# A nanobody against a helix-turn-helix protein, substitution by substitution

The surface this nanobody covers is a patch of helices and loops, mixing aromatic and charged side chains, on a helix-turn-helix family protein from Bacilli. All structures and binding outcomes here are computed predictions, and none comes from an experiment.

Target sequence: MSVQENIKKIREAKGITQTSVAKYASLSEMQYYRLEKEAKKIDPNVLFYIAKFLGVDMNIFFNDELTDNVIKDFVK

Starting nanobody: QVQLQESGGGLVQPGGSLRLSCAASGDFFSTYQMGWYRQSPGKQRELVATIYSDGDTFHVYSVKGRFTISRENAKNAWYLQMNSLKPEDTGVYYCHAIRRSGRGSWGQGTQVTVSS

The predicted pose of the binder on its target:
């Protein structure tokens, strides 16, 4: 799983819209949409605010098992 | 371990106000983030507002200007002040605390009903 896929999985599991994350991270909706879709390096400053908004440490996005654990805890 | 208990829900007329409280017990010092979520019948639980350990806050558009999330660290408590309530705000409201590990805890929920 890519970092982008793990970001998307956590956001969707928490019921958070792309619009909300984009606004918190000071991105346009189109910029955030592309961020989740495109397999390219994410600006560390942007990733920091995404992680903060979603309530996770940044390292979780880089680990599929940790991502899955966050999702399981939230749903329960 | 953190245990969460919501209170302050009830029946209120449109335009009215309610203040929800979430009391935490257990390991409060590990709390990274607190959020209020709501769930209407037949719908998915959705974010309403978030407050972070640094005091930063976020409110979704549908409640911005009407609802205010806050915290009282001395009491291990968080609040959601709900003003100008609308029938669309009806649902079960849950508080959710997230630890630095990314692990979270849910409250039991408190019913908010906005109806004439």
């Amino acid at each position: 799983m890519s970092v982008q896929e793990n970001i998307k999985k956590i956001r969707e599991a928490k019921g958070i819209t792309q619009t909300s994350v984009a606004k918190y991270a000071s991105l346009s909706e189109m910029q955030y949409y592309r961020l989740e879709k495109e397999a390219k390096k994410i600006d560390p400053n942007v990733l920091f605010y995404i992680a903060k908004f979603l309530g996770v440490d940044m390292n979780i996005f880089f680990n599929d098992e940790l991502t899955d654990n966050v999702i399981k805890d939230f749903v329960k | 371990q953190v245990q969460l208990q919501e209170s302050g829900g009830g029946l209120v007329q449109p335009g009215g106000s309610l203040r929800l409280s979430c009391a935490a017990s257990g390991d409060f010092f590990s709390t990274y983030q607190m959020g209020w979520y709501r769930q209407s019948p037949g719908k998915q639980r959705e974010l309403v507002a978030t407050i972070y350990s640094d005091g930063d806050t976020f409110h979704v558009y549908s409640v911005k200007g009407r609802f205010t999330i806050s915290r009282e660290n001395a009491k291990n408590a968080w609040y959601l002040q709900m003003n100008s309530l609308k029938p669309e705000d009806t649902g079960v409201y849950y508080c959710h605390a997230i630890r630095r590990s990314g692990r979270g805890s849910w409250g039991q929920g408190t019913q908010v009903t906005v109806s004439s």

Residues are numbered sequentially along each chain, not by an antibody scheme. In the starting model, the binder's CDR1 loop lies by target Gly55, CDR2 covers target Tyr24, Lys52 and Phe53, and CDR3 and nearby framework residues meet target Asp73 and Phe74. Each variant is made from, and compared with, the parent sequence, meaning the best design so far.

## p.Asp56Tyr

Problem: Weaker or stronger: the binder with p.Asp56Tyr?

Solution: Weaker, by prediction. In CDR2, binder Asp56 forms a hydrogen bond with target Tyr24 and a salt bridge with target Lys52. The variant has no reliable modelled position on the target, plausibly because tyrosine removes the charge and adds bulk. Asp56 stays.

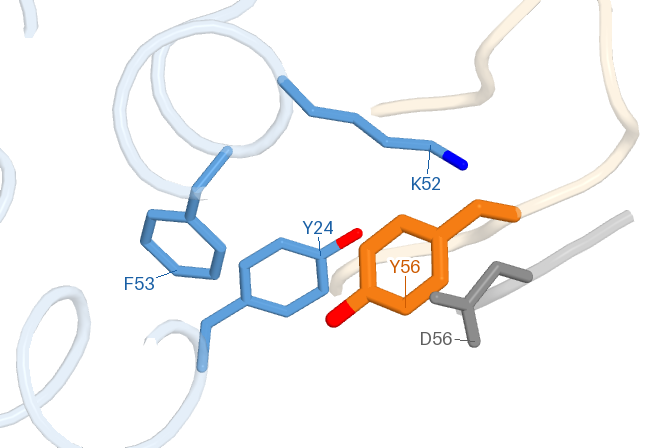
Binder p.Asp56Tyr is shown with the old side chain in gray, the new one in orange, and target Tyr24, Lys52 and Phe53 in blue. These views use one predicted model apiece and draw its polar contacts as dashes; the discussion ignores those that don't recur across predictions.

## p.Asp56Ala/p.Gly102Leu

Problem: Does p.Asp56Ala/p.Gly102Leu make this nanobody a weaker binder?

Solution: Probably yes, the prediction suggests. Alanine cannot make the polar bonds of binder Asp56, while leucine enlarges a CDR3 glycine that only grazes target Gly55, Ile60 and Val70. The new contacts are uncertain and either substitution could be responsible. Neither is kept.

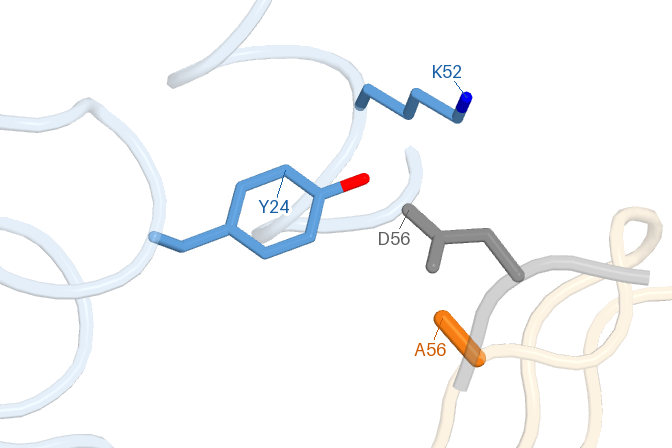
Binder p.Asp56Ala appears beside target Tyr24 and Lys52.

## p.Phe58Trp

Problem: Would p.Phe58Trp help or hurt the interaction?

Solution: It is predicted to hurt. Binder Phe58, in CDR2, rests against target Ser20 and Phe53. With tryptophan no dependable complex emerges, perhaps because the double ring is too large for this spot. The parent sequence stands.

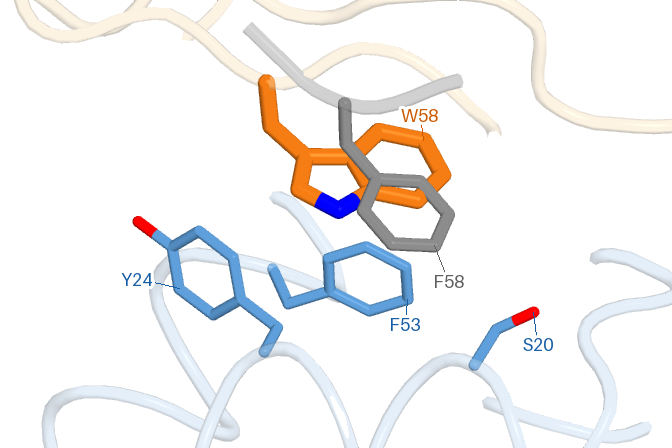
Binder p.Phe58Trp is drawn with target Ser20, Tyr24 and Phe53.

## p.His96Leu

Problem: If p.His96Leu were the only difference from the parent sequence, would binding remain the same?

Solution: No, predicted binding decreases. Binder His96, at the base of CDR3, lies against target Phe74. A flat ring may suit that aromatic neighbour better than branched leucine does, though the variant's placement is too uncertain to show this. His96 is retained.

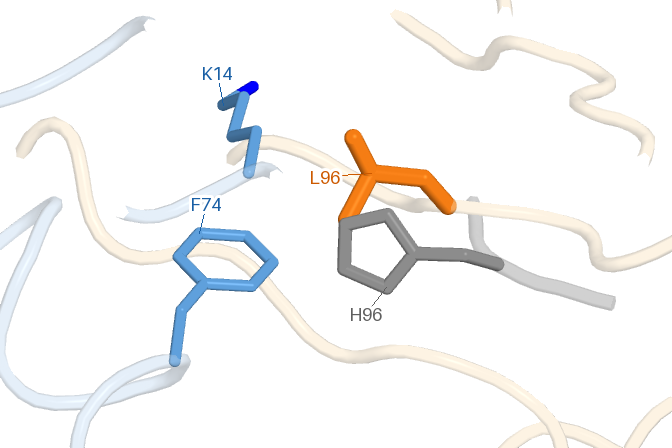
Binder p.His96Leu appears with target Lys14 and Phe74.

## p.Tyr32Arg/p.Tyr52Ser

Problem: Could p.Tyr32Arg/p.Tyr52Ser give the binder a tighter hold?

Solution: No, the computed hold is looser. Binder Tyr32 in CDR1 touches target Gly55, and binder Tyr52 in CDR2 nestles among target Tyr24, Lys52 and Phe53. Serine would leave much of the latter space empty, but without a trustworthy structure or separate variants, neither substitution can be singled out. Both are dropped.

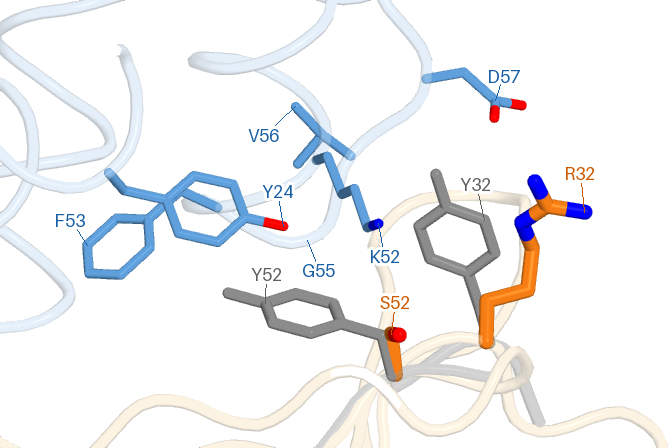
Binder p.Tyr32Arg/p.Tyr52Ser is overlaid on the parent's pose, near target Tyr24, Lys52, Phe53, Gly55 and Asp57.

## p.Asp54Lys

Problem: Is the binder with p.Asp54Lys weaker or stronger?

Solution: Weaker, as modelled. Binder Asp54 in CDR2 shares target Lys52 with binder Asp56, each forming a salt bridge. Reversing the charge likely turns attraction into repulsion, and the variant finds no clear binding position. Asp54 stays.

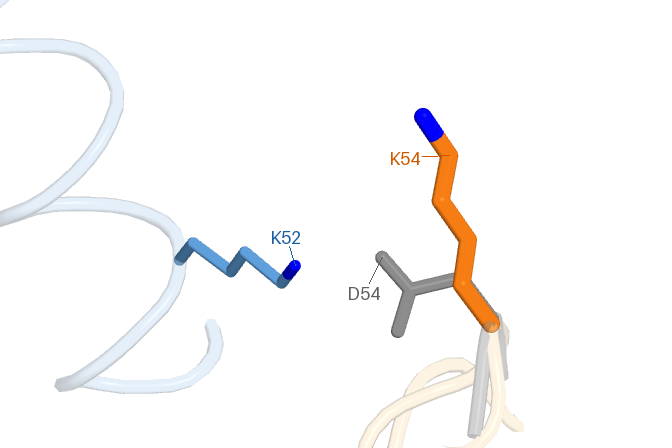
Binder p.Asp54Lys is overlaid on the parent's pose beside target Lys52.

## p.Phe58Tyr/p.Arg103Tyr

Problem: Does p.Phe58Tyr/p.Arg103Tyr weaken binding to the target?

Solution: Yes, predicted binding is weaker. One substitution adds a hydroxyl to the CDR2 ring beside target Ser20 and Phe53. The other removes the CDR3 charge that pairs with target Asp73. The modelled complex is too doubtful to tell their effects apart, and the pair is discarded.

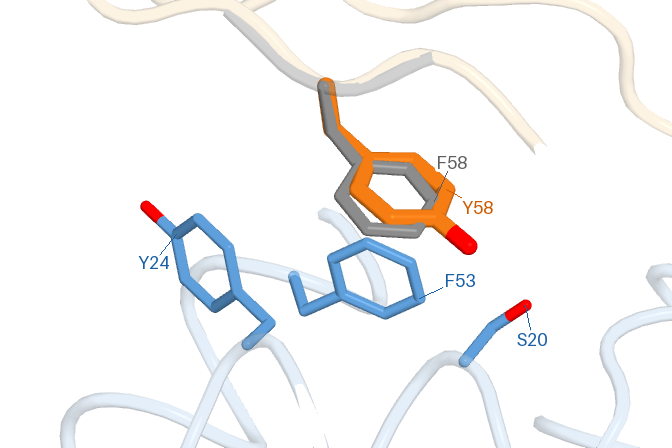
Binder p.Phe58Tyr is overlaid on the parent's pose with target Ser20, Tyr24 and Phe53.

## p.Tyr32Trp

Problem: Would p.Tyr32Trp help or hurt?

Solution: Neither, really: predicted binding is about the same. Binder Tyr32 leans on target Gly55, and tryptophan also reaches target Lys52 and Val56. However, binder Gln33 loses its hydrogen bond to the backbone of target Gly55, so gain and loss may cancel. The parent sequence is unchanged.

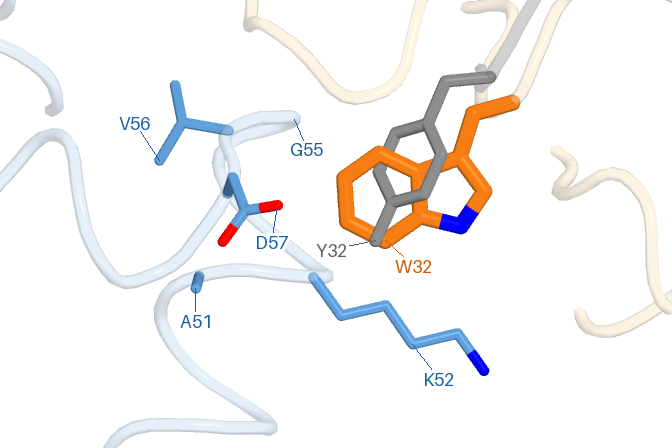
Binder p.Tyr32Trp is shown with target Ala51, Lys52, Gly55, Val56 and Asp57.

## p.Tyr52Phe

Problem: With p.Tyr52Phe as the only difference from the parent sequence, would binding remain the same?

Solution: No, it is predicted to increase. Without its hydroxyl, the CDR2 ring still meets target Tyr24, Lys52 and Phe53. Elsewhere, binder framework residue Gln44 gains a hydrogen bond to the backbone of target Glu12. A less polar ring may be easier to bury, although its unchanged contacts do not explain the gain. This variant becomes the parent sequence.

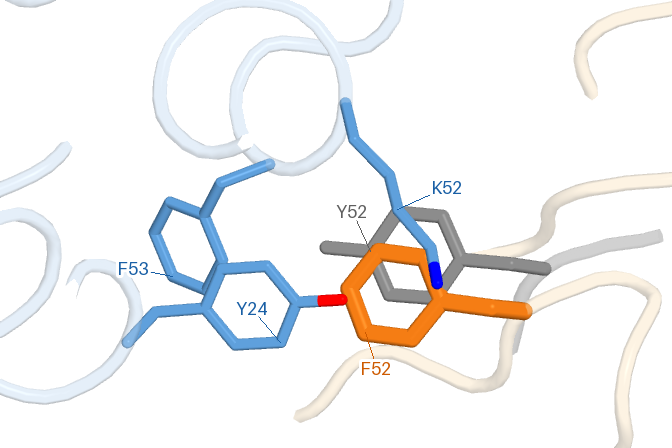
Binder p.Tyr52Phe appears among target Tyr24, Lys52 and Phe53.

## p.Gln33Leu

Problem: Could p.Gln33Leu tighten the binder's hold?

Solution: No, a looser hold is expected. Binder Gln33 in CDR1 donates a hydrogen bond to the backbone of target Phe53. Leucine's similarly sized side chain cannot, which may be why the model settles on no convincing arrangement. Gln33 is kept.

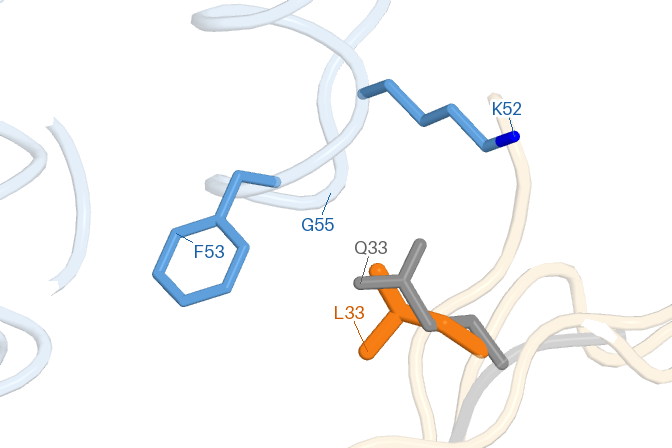
Binder p.Gln33Leu is drawn with target Lys52, Phe53 and Gly55.

## p.Phe52Val

Problem: Weaker or stronger: the binder with p.Phe52Val?

Solution: Weaker, in the prediction. Binder Phe52 spans target Tyr24, Lys52 and Phe53, whereas valine merely brushes that lysine. The binder shifts, gaining CDR1 contacts along target Gly55 to Asp57. It loses the Gln44 hydrogen bond, and its Leu47 and Phe58 lose contact with target Phe53 and Ser20, respectively. Valine seems too small to replace the ring, so Phe52 stays.

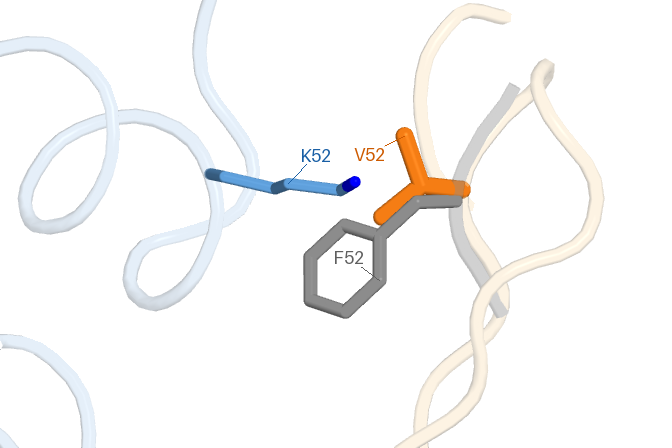
Binder p.Phe52Val is shown by target Lys52, with the parent overlaid on the new pose.

## p.Gly104Tyr

Problem: Does p.Gly104Tyr make this nanobody a weaker binder?

Solution: Yes, far weaker by prediction. In CDR3, the backbone of binder Gly104 forms a hydrogen bond with target Asp73. Such a close approach probably leaves no room for a ring, or needs glycine's flexibility. The variant cannot be placed with confidence and is set aside.

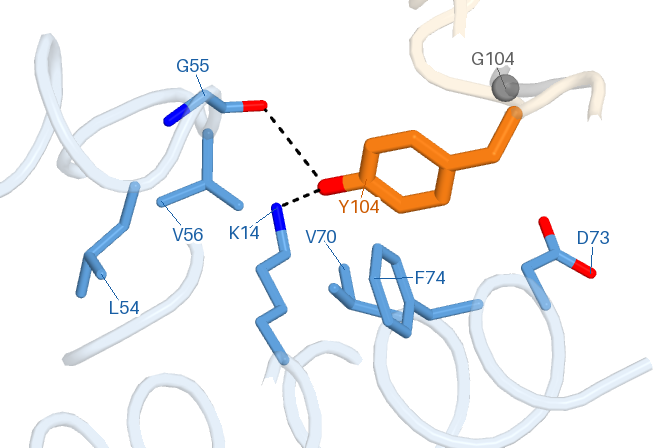
Binder p.Gly104Tyr appears with target residues including Lys14, Leu54, Val70, Asp73 and Phe74.

## p.Phe58Leu/p.Arg103Lys

Problem: Would p.Phe58Leu/p.Arg103Lys help or hurt the interaction?

Solution: It hurts computed binding. In the current parent, binder Phe58 contacts target Ser20, Lys23, Tyr24 and Phe53, and leucine keeps only Tyr24 and Phe53. Binder Arg103 now only skims target Asp73, and lysine is just as tenuous against target Asn69 and Asp73.

The binder also moves. Its Tyr32, Asp56 and Trp106 gain contacts, but its Gln44 loses the hydrogen bond and its Leu47 leaves target Ile16 and Phe53. Reduced packing at position 58 is a plausible cause, though not an isolated one. Neither substitution is kept.

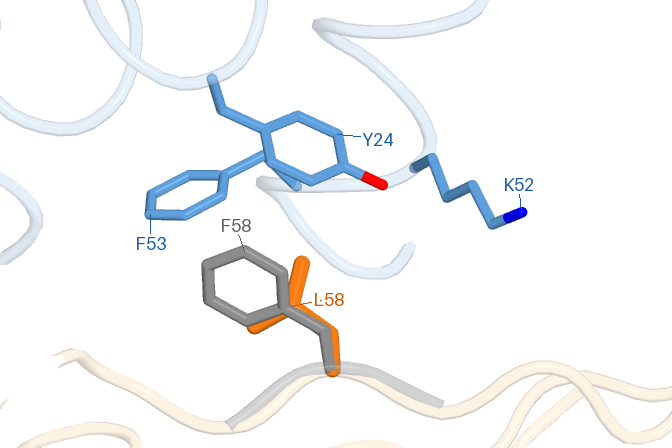
Binder p.Phe58Leu is shown with target Tyr24, Lys52 and Phe53, with the parent overlaid on the new pose.

## p.Arg103Tyr

Problem: If p.Arg103Tyr were the only difference from the parent sequence, would binding remain the same?

Solution: No, predicted binding increases greatly. Where binder Arg103 hardly reaches target Asp73, tyrosine lies across target Asn69, Val70 and Asp73. A broad, rigid ring appears to cover this helix face better than a flexible charged chain. This points to Tyr58 as the liability in p.Phe58Tyr/p.Arg103Tyr, although that variant also had a different residue at position 52. Tyr103 joins the parent sequence.

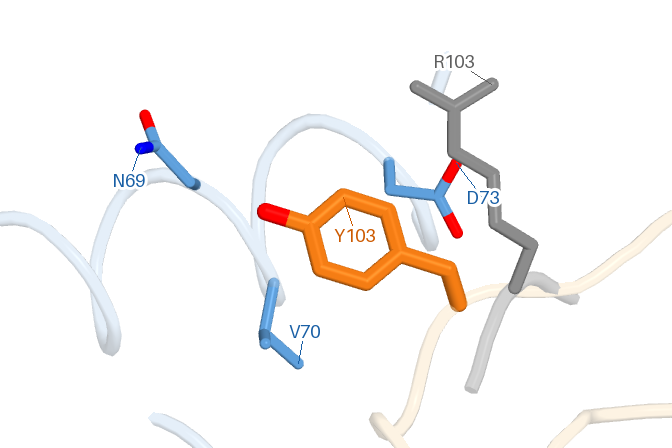
Binder p.Arg103Tyr is drawn beside target Asn69, Val70 and Asp73.

## p.Tyr32Arg/p.Phe52Trp

Problem: Could p.Tyr32Arg/p.Phe52Trp give the binder a tighter hold?

Solution: Yes, the modelled hold is tighter. Binder Tyr32 has no lasting contact in this parent, while arginine forms a salt bridge with target Asp57. Binder Trp52 keeps the ring contacts with target Tyr24, Lys52 and Phe53 and adds a hydrogen bond to that lysine's backbone, something a phenyl ring cannot offer. Binder Asp56 also regains its hydrogen bond to target Tyr24.

Neither substitution can take sole credit, but the result suggests that serine was the trouble in p.Tyr32Arg/p.Tyr52Ser. Both Arg32 and Trp52 are carried forward.

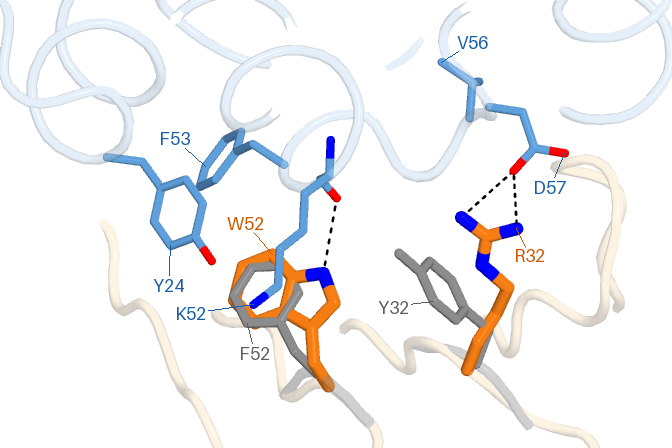
Binder p.Tyr32Arg/p.Phe52Trp appears with target Tyr24, Lys52, Phe53, Val56 and Asp57.

## p.Ile98Val

Problem: Is the binder weaker or stronger with p.Ile98Val?

Solution: Neither, as predicted binding is similar. Binder Ile98 in CDR3 makes only glancing contact with target Lys14 and Gly55, and valine still grazes that glycine. The missing carbon presumably contributes little. The parent sequence keeps Ile98.

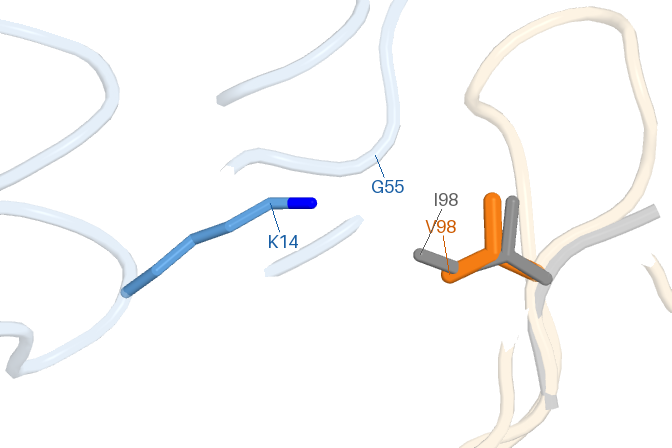
Binder p.Ile98Val is shown with target Lys14 and Gly55.

## The resulting design

The best design carries p.Tyr32Arg/p.Tyr52Trp/p.Arg103Tyr relative to the starting nanobody. It is predicted to bind far better than the start, with a confidently modelled interface.

Final sequence: QVQLQESGGGLVQPGGSLRLSCAASGDFFSTRQMGWYRQSPGKQRELVATIWSDGDTFHVYSVKGRFTISRENAKNAWYLQMNSLKPEDTGVYYCHAIRRSGYGSWGQGTQVTVSS

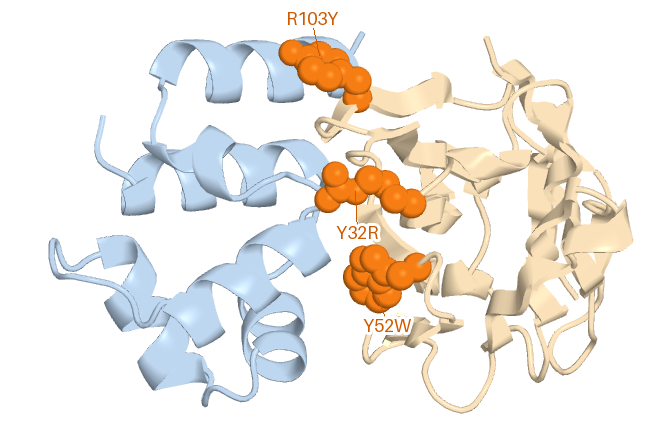
The whole final complex shows the target in pale blue and the binder in pale orange, with side chains that differ from the start as orange spheres.

## What this target wants from a binder

The predictions favor aromatic side chains against two patches. Around target Tyr24, Lys52 and Phe53, binder position 52 wants a ring: phenylalanine outdoes tyrosine and valine, and the best design has tryptophan, introduced together with an Arg32 that pairs with target Asp57. Binder position 58 does best with phenylalanine, though of its replacements only tryptophan is tested alone. Along target Asn69 to Phe74, binder Tyr103 brings a large predicted gain, while binder Tyr37, His96 and Trp106 gather around target Phe74.

The models also favor matched polar partners: acidic side chains at binder positions 54 and 56 for target Lys52, and the amide of binder Gln33 for the backbone of target Phe53 and Gly55.

In the binder, they argue against a small side chain at 52, a positive charge at 54, loss of the acid at 56, leucine at 33 or 96, tryptophan at 58 and, above all, a bulky ring in place of Gly104. Tryptophan for tyrosine at 32 and valine at 98 are tolerated, with no predicted benefit.